Mutational analysis of a minibinder against a SnoaL-like protein

The starting design was a 65-residue minibinder that rested its second and third helices against a SnoaL-like protein from Geodermatophilus. The binding changes reported here, like the structures behind them, are computational predictions and were not observed experimentally.

Target sequence: MTVSEQHDPVAAYGAAWLATDEQDRRALLARAWAPDGVYCDPLDLVTGREALAAHIAATQASLAGGRVEVTGEPTRHHDSALFHWRITDASGATVLTGLDVVQFDDAGRIRRLTGFFDDAPAAS

Starting design: DEVDRLVRRVENRGMPPSVRRLARFLAGIREEDEEAAGRDDPEKRRRRRRFIRYLMRRLRRSLDR

Computed backbone of the complex, before any changes:
């Protein structure tokens, strides 16, 4: 059986950060995110799918043509997972990296995400 | 201004390519913030400014090493 990027909740979450169409993003978050899921990073805290969709769109608009990408494969145990991410500039070069720890609900959707930025500059 | 001065310091100090890329990224976001003044809703602008402040702190730490 082949698992596509959109069938895995972390993959669907990552795809939501790459989506430019609002309907596509909402569909991805409906698969990836618990209805009352909480997104928390050092700068922002939002709750629910609608607020998260708005947060992603606003963040994309703020990146001056940059992108947010989930990198590598998640490490998962029980109802938790950890995955890494990067922000690239408009040319595709990495400018920031970090990691997220997520907890899933009983339906396998993300009910809480806690994100962290790496302190060191990203390697090119 | 403060962003411009910080970016110039990074460029002039011969910092690693990754730090210079981050400085250029900050400059681009600051330019977008100025261009969007008055057009964006207040929450979107506040979010962008929080990110700018974070990037400035990150670059200052790199310069202080």
């Amino acid at each position: 059986m082949t698992v596509s990027e959109q069938h895995d909740p972390v993959a669907a979450y990552g795809a939501a950060w790459l989506a430019t169409d609002e309907q596509d993003r909402r569909a991805l978050l409906a698969r990836a995110w618990a209805p009352d899921g909480v997104y928390c990073d050092p700068l922002d805290l939002v709750t629910g799918r609608e607020a998260l969709a708005a947060h992603i769109a606003a963040t994309q608009a703020s990146l001056a043509g940059g992108r947010v990408e989930v990198t590598g494969e998640p490490t998962r145990h029980h109802d938790s997972a950890l995955f890494h991410w990067r922000i690239t500039d408009a040319s595709g070069a990495t400018v920031l990296t970090g990691l997220d720890v997520v907890q899933f609900d009983d339906a396998g959707r993300i009910r809480r995400l806690t994100g962290f930025f790496d302190d060191a500059p990203a390697a090119s | 201004d403060e962003v411009d001065r910080l970016v110039r310091r990074v460029e002039n100090r011969g910092m690693p390519p990754s730090v210079r890329r981050l400085a250029r990224f900050l400059a681009g976001i600051r330019e977008e913030d100025e261009e969007a003044a008055g057009r964006d809703d207040p929450e979107k602008r506040r979010r962008r400014r929080r990110f700018i402040r974070y990037l400035m702190r990150r670059l200052r730490r790199s310069l202080d090493r």

Binder residues L22, F25, F51, Y54 and L55 covered a hydrophobic surface formed by target L43, L63, I87, V95, L96 and F117. Around it, binder R47 and R50 formed salt bridges with target D44, while binder E32, R50 and R58 hydrogen-bonded to the target backbone. Each mutant was built from, and compared with, the working design, meaning the best design up to that point.

R21Y was strongly disfavored by the calculation. Binder R21 had only grazed target A93, T94 and V95, yet with tyrosine there the complex could not be modelled reliably. Such faint contacts did not explain so large a loss.

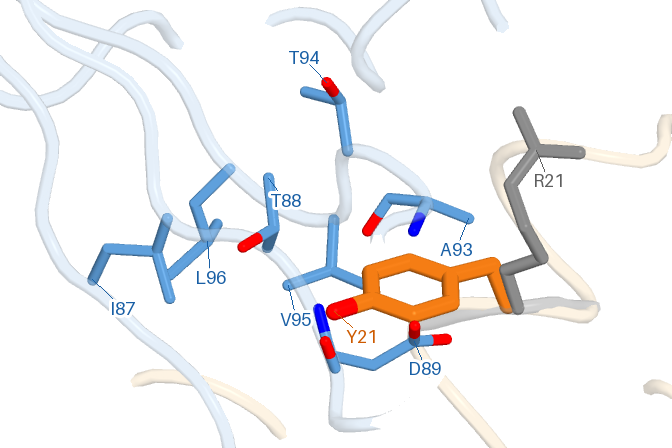
R21Y overlaid on the earlier pose near target A93, T94 and V95, with the old side chain gray, the new one orange and target residues blue. Each close-up shows one of several predicted models, with close polar atoms joined by dashes; only those that persist from model to model count as bonds in the text.

The combination of F25I, R50L and L55A was expected to reduce affinity sharply, and no dependable binding mode emerged. Binder F25 had lain against target L63, I87, D89 and V95, and binder L55 against target L96. Binder R50 had bonded to the target's L43 backbone and D44 carboxylate. Smaller hydrophobic side chains and a lost charge were all plausible causes, but could not be separated.

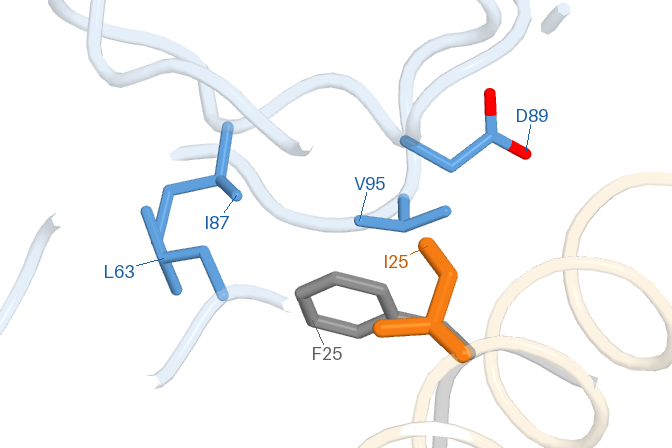
F25I overlaid on the earlier pose beside target L63, I87, D89 and V95.

F25Y with E32L underperformed badly in silico, leaving the binder's placement uncertain. Tyrosine added a hydroxyl to a ring in largely nonpolar surroundings, and leucine could not reproduce the hydrogen bond from binder E32 to the backbone of target A64. This mutant alone could not show which mattered.

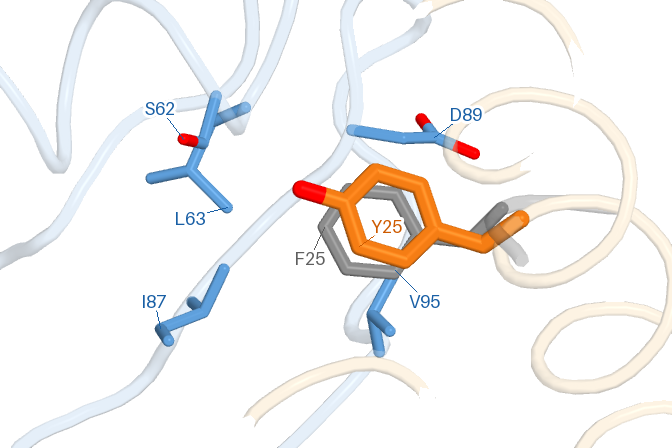
F25Y with target L63, I87, D89 and V95.

R47H was predicted to be harmless, though it offered no gain and was not kept. The arginine had formed a salt bridge with target D44, hydrogen-bonded to H55 and leaned on H55 and A58. Histidine hydrogen-bonded to target D44 and T59 and still touched A58, suggesting that a shorter polar side chain could compensate for the lost ion pair.

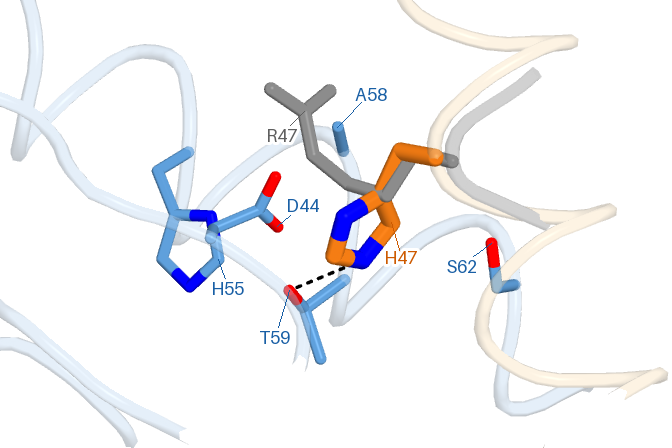
R47H among target D44, H55, A58 and T59.

For R21L, E32D and R47S together, the predicted effect was strongly negative, and no credible complex was obtained. Leucine removed the charge near target T94, aspartate shortened the reach toward target A64, and serine was probably too small to span target D44 and H55 as arginine had. Their individual shares remained unknown.

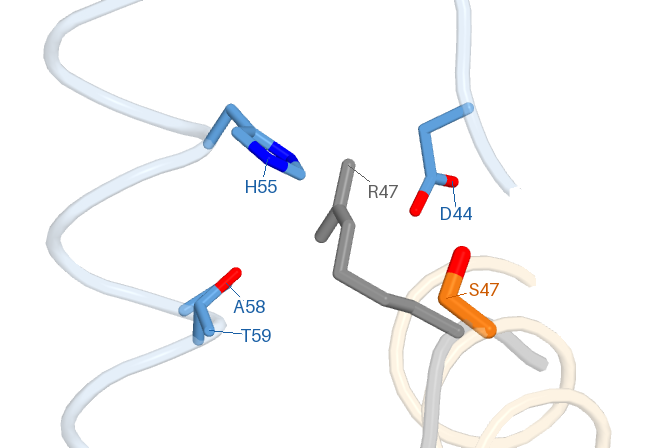
R47S overlaid on the earlier pose near target D44, H55 and A58.

R50I was predicted to be very harmful. Isoleucine could supply neither the salt bridge to target D44 nor the hydrogen bond to the backbone of target L43, and the binder lost its well-defined position. As a lone mutation, it implicated binder R50 as a polar anchor on this target loop and the adjoining strand.

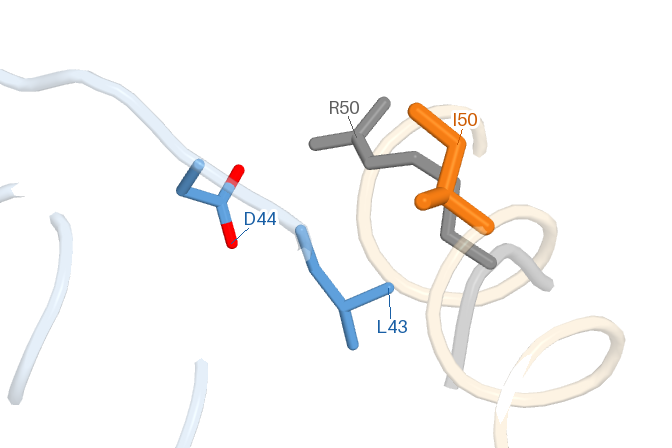
R50I next to target L43 and D44.

The calculation heavily disfavored E32D, R48E and R50L in combination, and settled on no trustworthy arrangement. Binder R48 had rested on target S62, and glutamate reversed its charge near an already acidic target surface. Given the R50I result, losing binder R50 may have been enough, so little could be concluded about the other mutations.

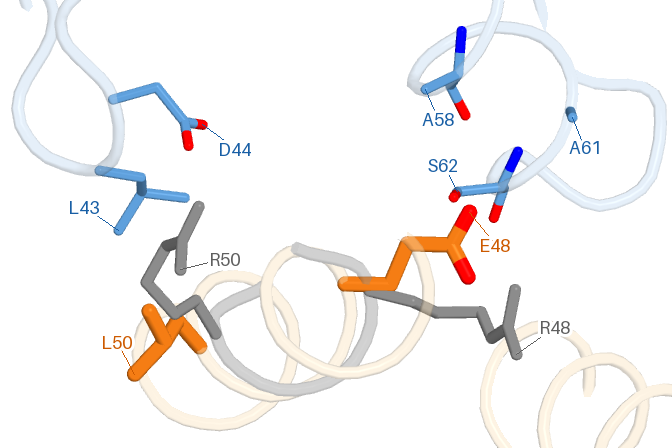
R50L and R48E overlaid on the earlier pose near target L43, D44 and S62.

R21Q paired with I29V fell far below the working design in silico, with no reliable docking. Binder I29 had merely brushed target S62, L63 and A64, and binder R21 was similarly peripheral. The contacts gave no clear reason for the result.

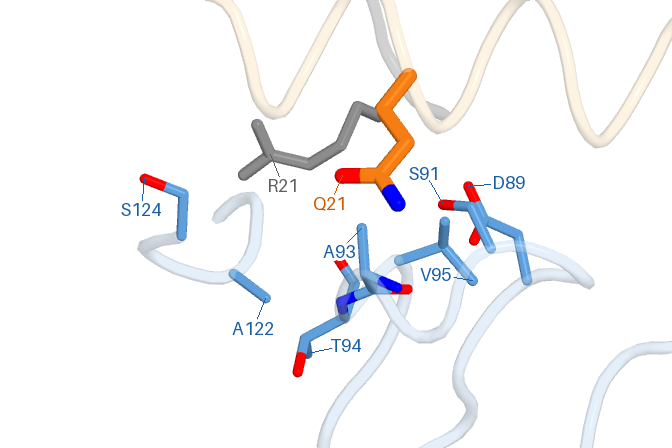
R21Q overlaid on the earlier pose near target D89, A93, T94 and V95.

R21M was expected to cause a large drop in affinity. Methionine is long and flexible like arginine, yet the modelled complex again became uncertain. Every substitution tried at binder R21 had removed the guanidinium group, so its charge or hydrogen bonding may have mattered more than its light contact with target A93 to V95 implied.

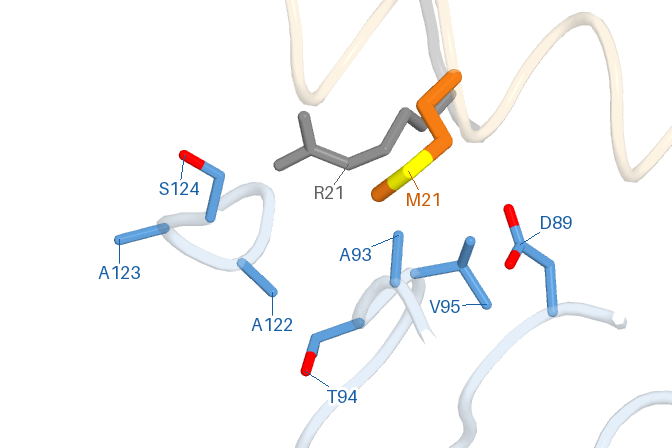
R21M overlaid on the earlier pose beside target A93, T94 and V95.

Combining V19A, R50W and R58D had a severely negative predicted effect and yielded no convincing complex. Binder V19 had no stable contact with the target. Tryptophan removed the salt bridge to target D44, while aspartate replaced the arginine that bonded to the backbone of target D118. An added negative charge near target D118 and D119 could have compounded the loss of R50.

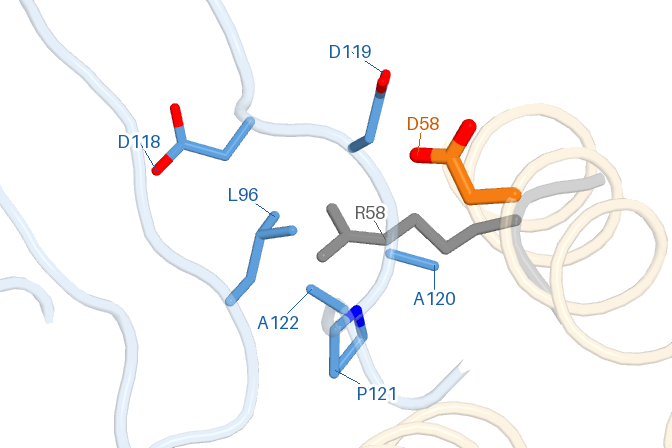
R58D near target L96, D118, D119 and A120.

E32L on its own outperformed the working design in silico. The glutamate's hydrogen bond to the backbone of target A64 gave way to nonpolar contact with the same residue, while binder R47 lost touch with target A58. Leucine may have suited this small hydrophobic spot because it costs less to remove from water than a carboxylate. The result also pointed to F25Y as the likely liability in the earlier pairing. E32L was carried forward.

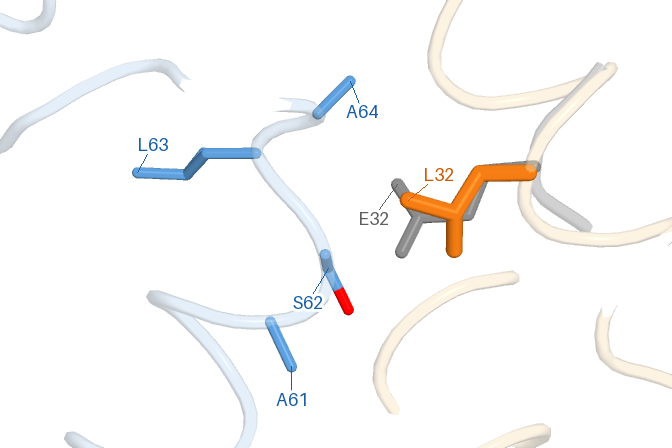
E32L beside target S62, L63 and A64.

F51E was predicted to be highly harmful. The binder's phenylalanine had nestled among target L43, L63 and L96, and without it no dependable pose was found. Glutamate presumably sacrificed that hydrophobic packing while placing a charge among leucines, close to target D44.

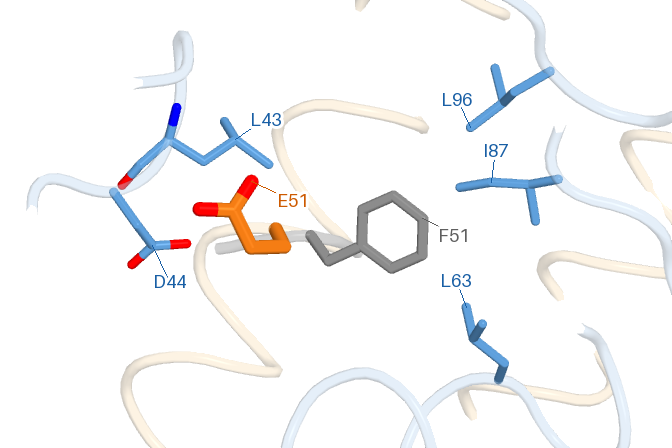
F51E overlaid on the earlier pose among target L43, L63 and L96.

L22F together with F51E also underperformed by a wide margin in silico, and the binding mode was unresolved. Binder L22 had contacted target V95 and L96. A larger ring there did not rescue the design, but because F51E alone had been so damaging, L22F itself could not be judged.

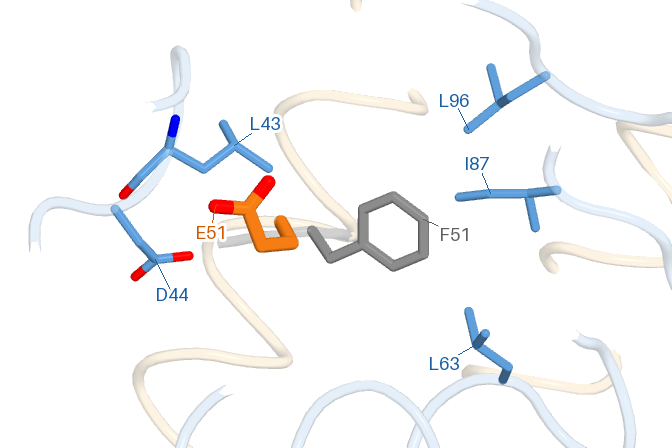
F51E overlaid on the earlier pose near target L43, D44, L63 and L96.

L22Q with F25M was expected to leave affinity essentially unchanged. Glutamine kept the contacts with target V95 and L96 and added a hydrogen bond to the V95 backbone. Methionine retained target L63, I87 and V95 but not D89. Elsewhere, binder R21 gained contact with target A93 and binder R65 bonded to the backbone of target A120, whereas binder L32, R48 and L55 lost their contacts with target A64, S62 and L96, respectively. Gains and losses apparently balanced, and neither mutation was adopted.

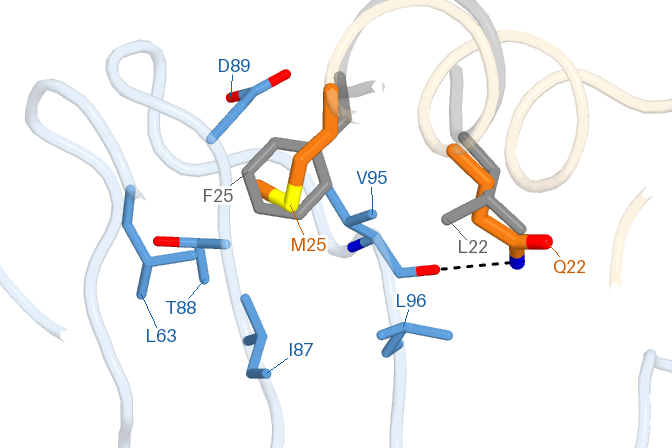
F25M and L22Q against target L63, I87, V95 and L96.

A mutant bearing R21S, R50M and Y54S was strongly disfavored by the calculation and could not be placed with any certainty. In the working design, binder R21 now hydrogen-bonded to the backbone of target T94, R50 held target L43 and D44, and Y54 covered target L43, L96 and F117. Both arginines had already appeared sensitive, so the cost of removing the tyrosine ring was not established.

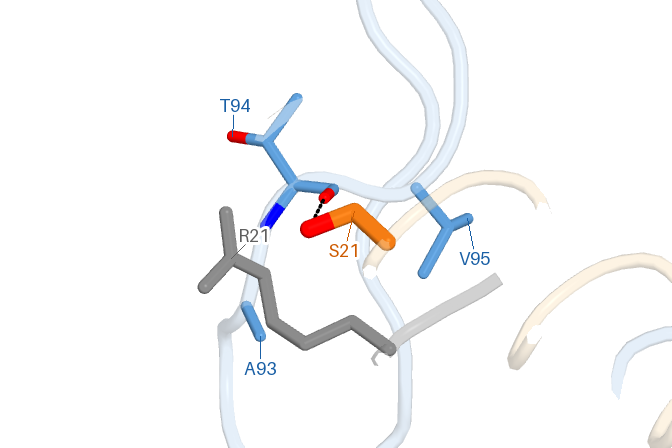
R21S near target A93, T94 and V95.

L55I and R65Q were together expected to enhance affinity. Isoleucine gave up the leucine's contact with target L96, and neither residue at binder position 65 engaged the target steadily. Binder R47 gained a salt bridge with target D44, and binder R58 exchanged contact with target L96 for a hydrogen bond to the A120 backbone. Any benefit therefore seemed indirect, perhaps from a small shift of the third helix, and could not be assigned to either mutation. Both entered the working design.

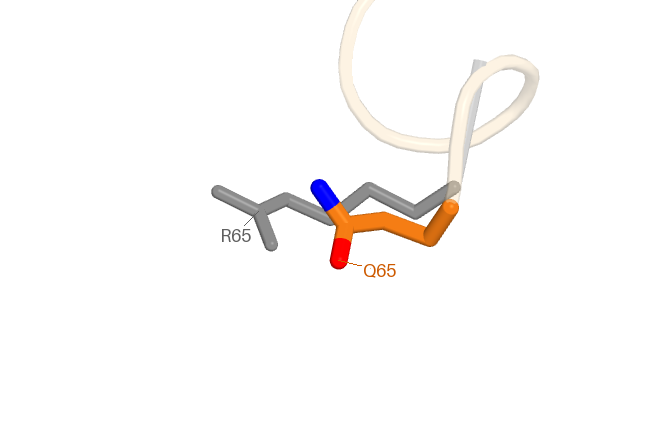
R65Q, with no target residue close enough to be drawn.

The predicted effect of D64A was neutral. Neither aspartate nor alanine made lasting target contact from this position near the binder's C-terminus, consistent with the lack of change. The aspartate was retained.

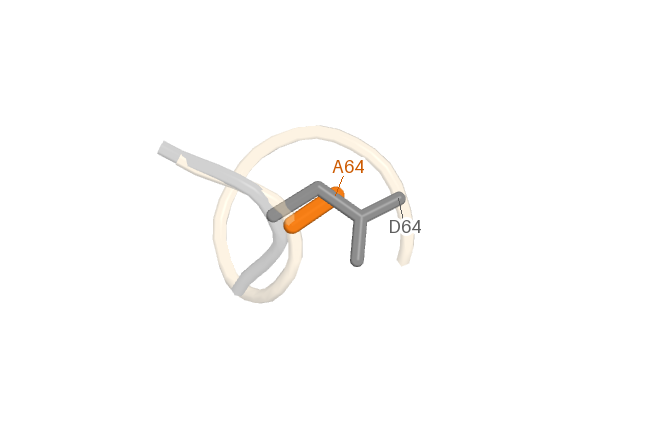
D64A, with no target residue within drawing range.

E11M, G28D and K44I were jointly predicted to be helpful. Binder position 11 stayed clear of the target, and position 28 only skimmed target A64 before and after. Binder K44 had scarcely reached target A58, whereas isoleucine sat against it. This added hydrophobic contact was a plausible source of the gain, although no mutant isolated it. All three mutations were carried forward.

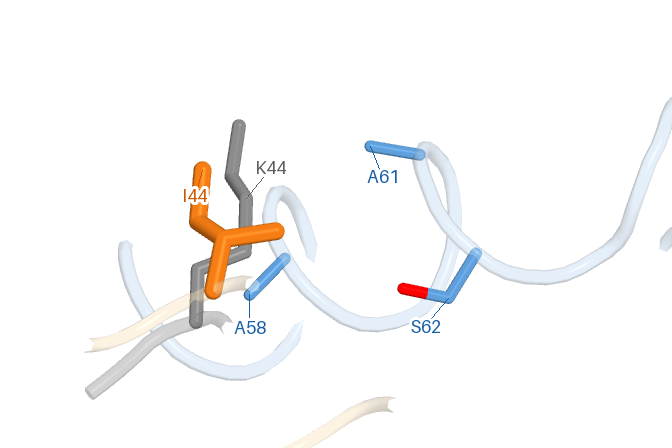
K44I beside target A58, A61 and S62.

P17E, E31A and R47H together performed on a par with the working design in silico. Binder positions 17 and 31 had no steady target partners in either form. Binder R47 had rested on target H55, whereas histidine touched target A58 and T59 and hydrogen-bonded to T59. Binder Y54 lost its contact with target L96. Position 47 again appeared to accept either side chain, and the mutations were not kept.

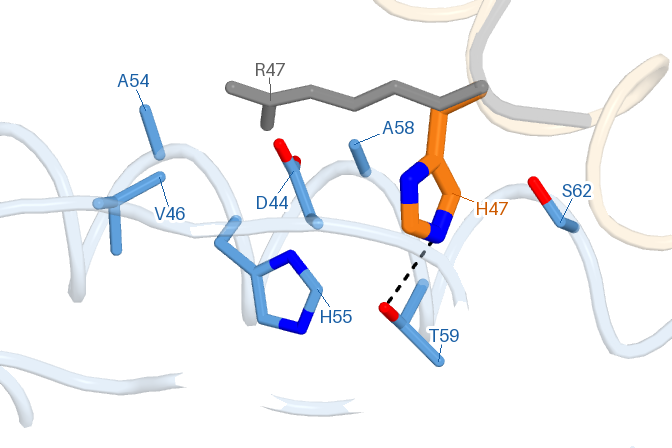
R47H near target H55, A58 and T59.

The best design overall carried E11M, G28D, E32L, K44I, L55I and R65Q. It far outperformed the starting design in silico, and its interface was modelled with confidence.

Final design: DEVDRLVRRVMNRGMPPSVRRLARFLADIRELDEEAAGRDDPEIRRRRRRFIRYIMRRLRRSLDQ

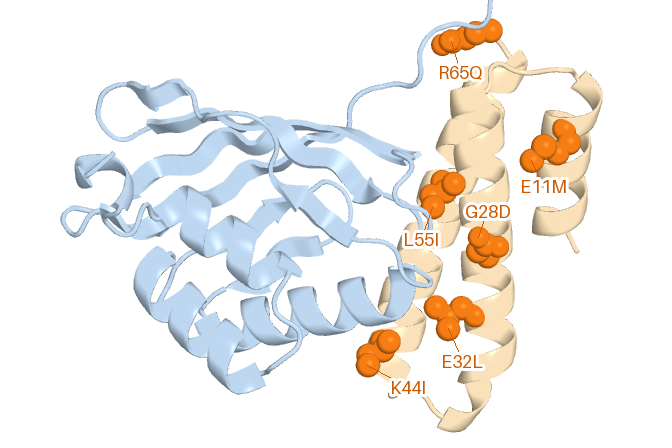
The whole final complex, with the target pale blue, the binder pale orange and side chains that differ from the start as orange spheres.

The predictions favored a hydrophobic center bordered by arginines. Binder F51 and Y54 supplied aromatic rings to the target surface around L43 and L96, while binder L22 and F25 covered the stretch around target V95. The evidence was most direct for F51, and glutamine at 22 with methionine at 25 was tolerated. At the edge, aliphatic side chains were favored at binder 32, against target S62 and A64, and less certainly at binder 44, against target A58.

The calculations favored keeping binder R50 for target L43 and D44, and binder R21 for the target T94 backbone. Binder R58 and R61 also engaged the acidic target segment at D118 and D119, although neither was tested alone, and binder 47 accepted arginine or histidine. The changes to avoid, by these predictions, were replacing R21 or R50, placing a negative charge at 51 and, probably, adding a ring hydroxyl at 25.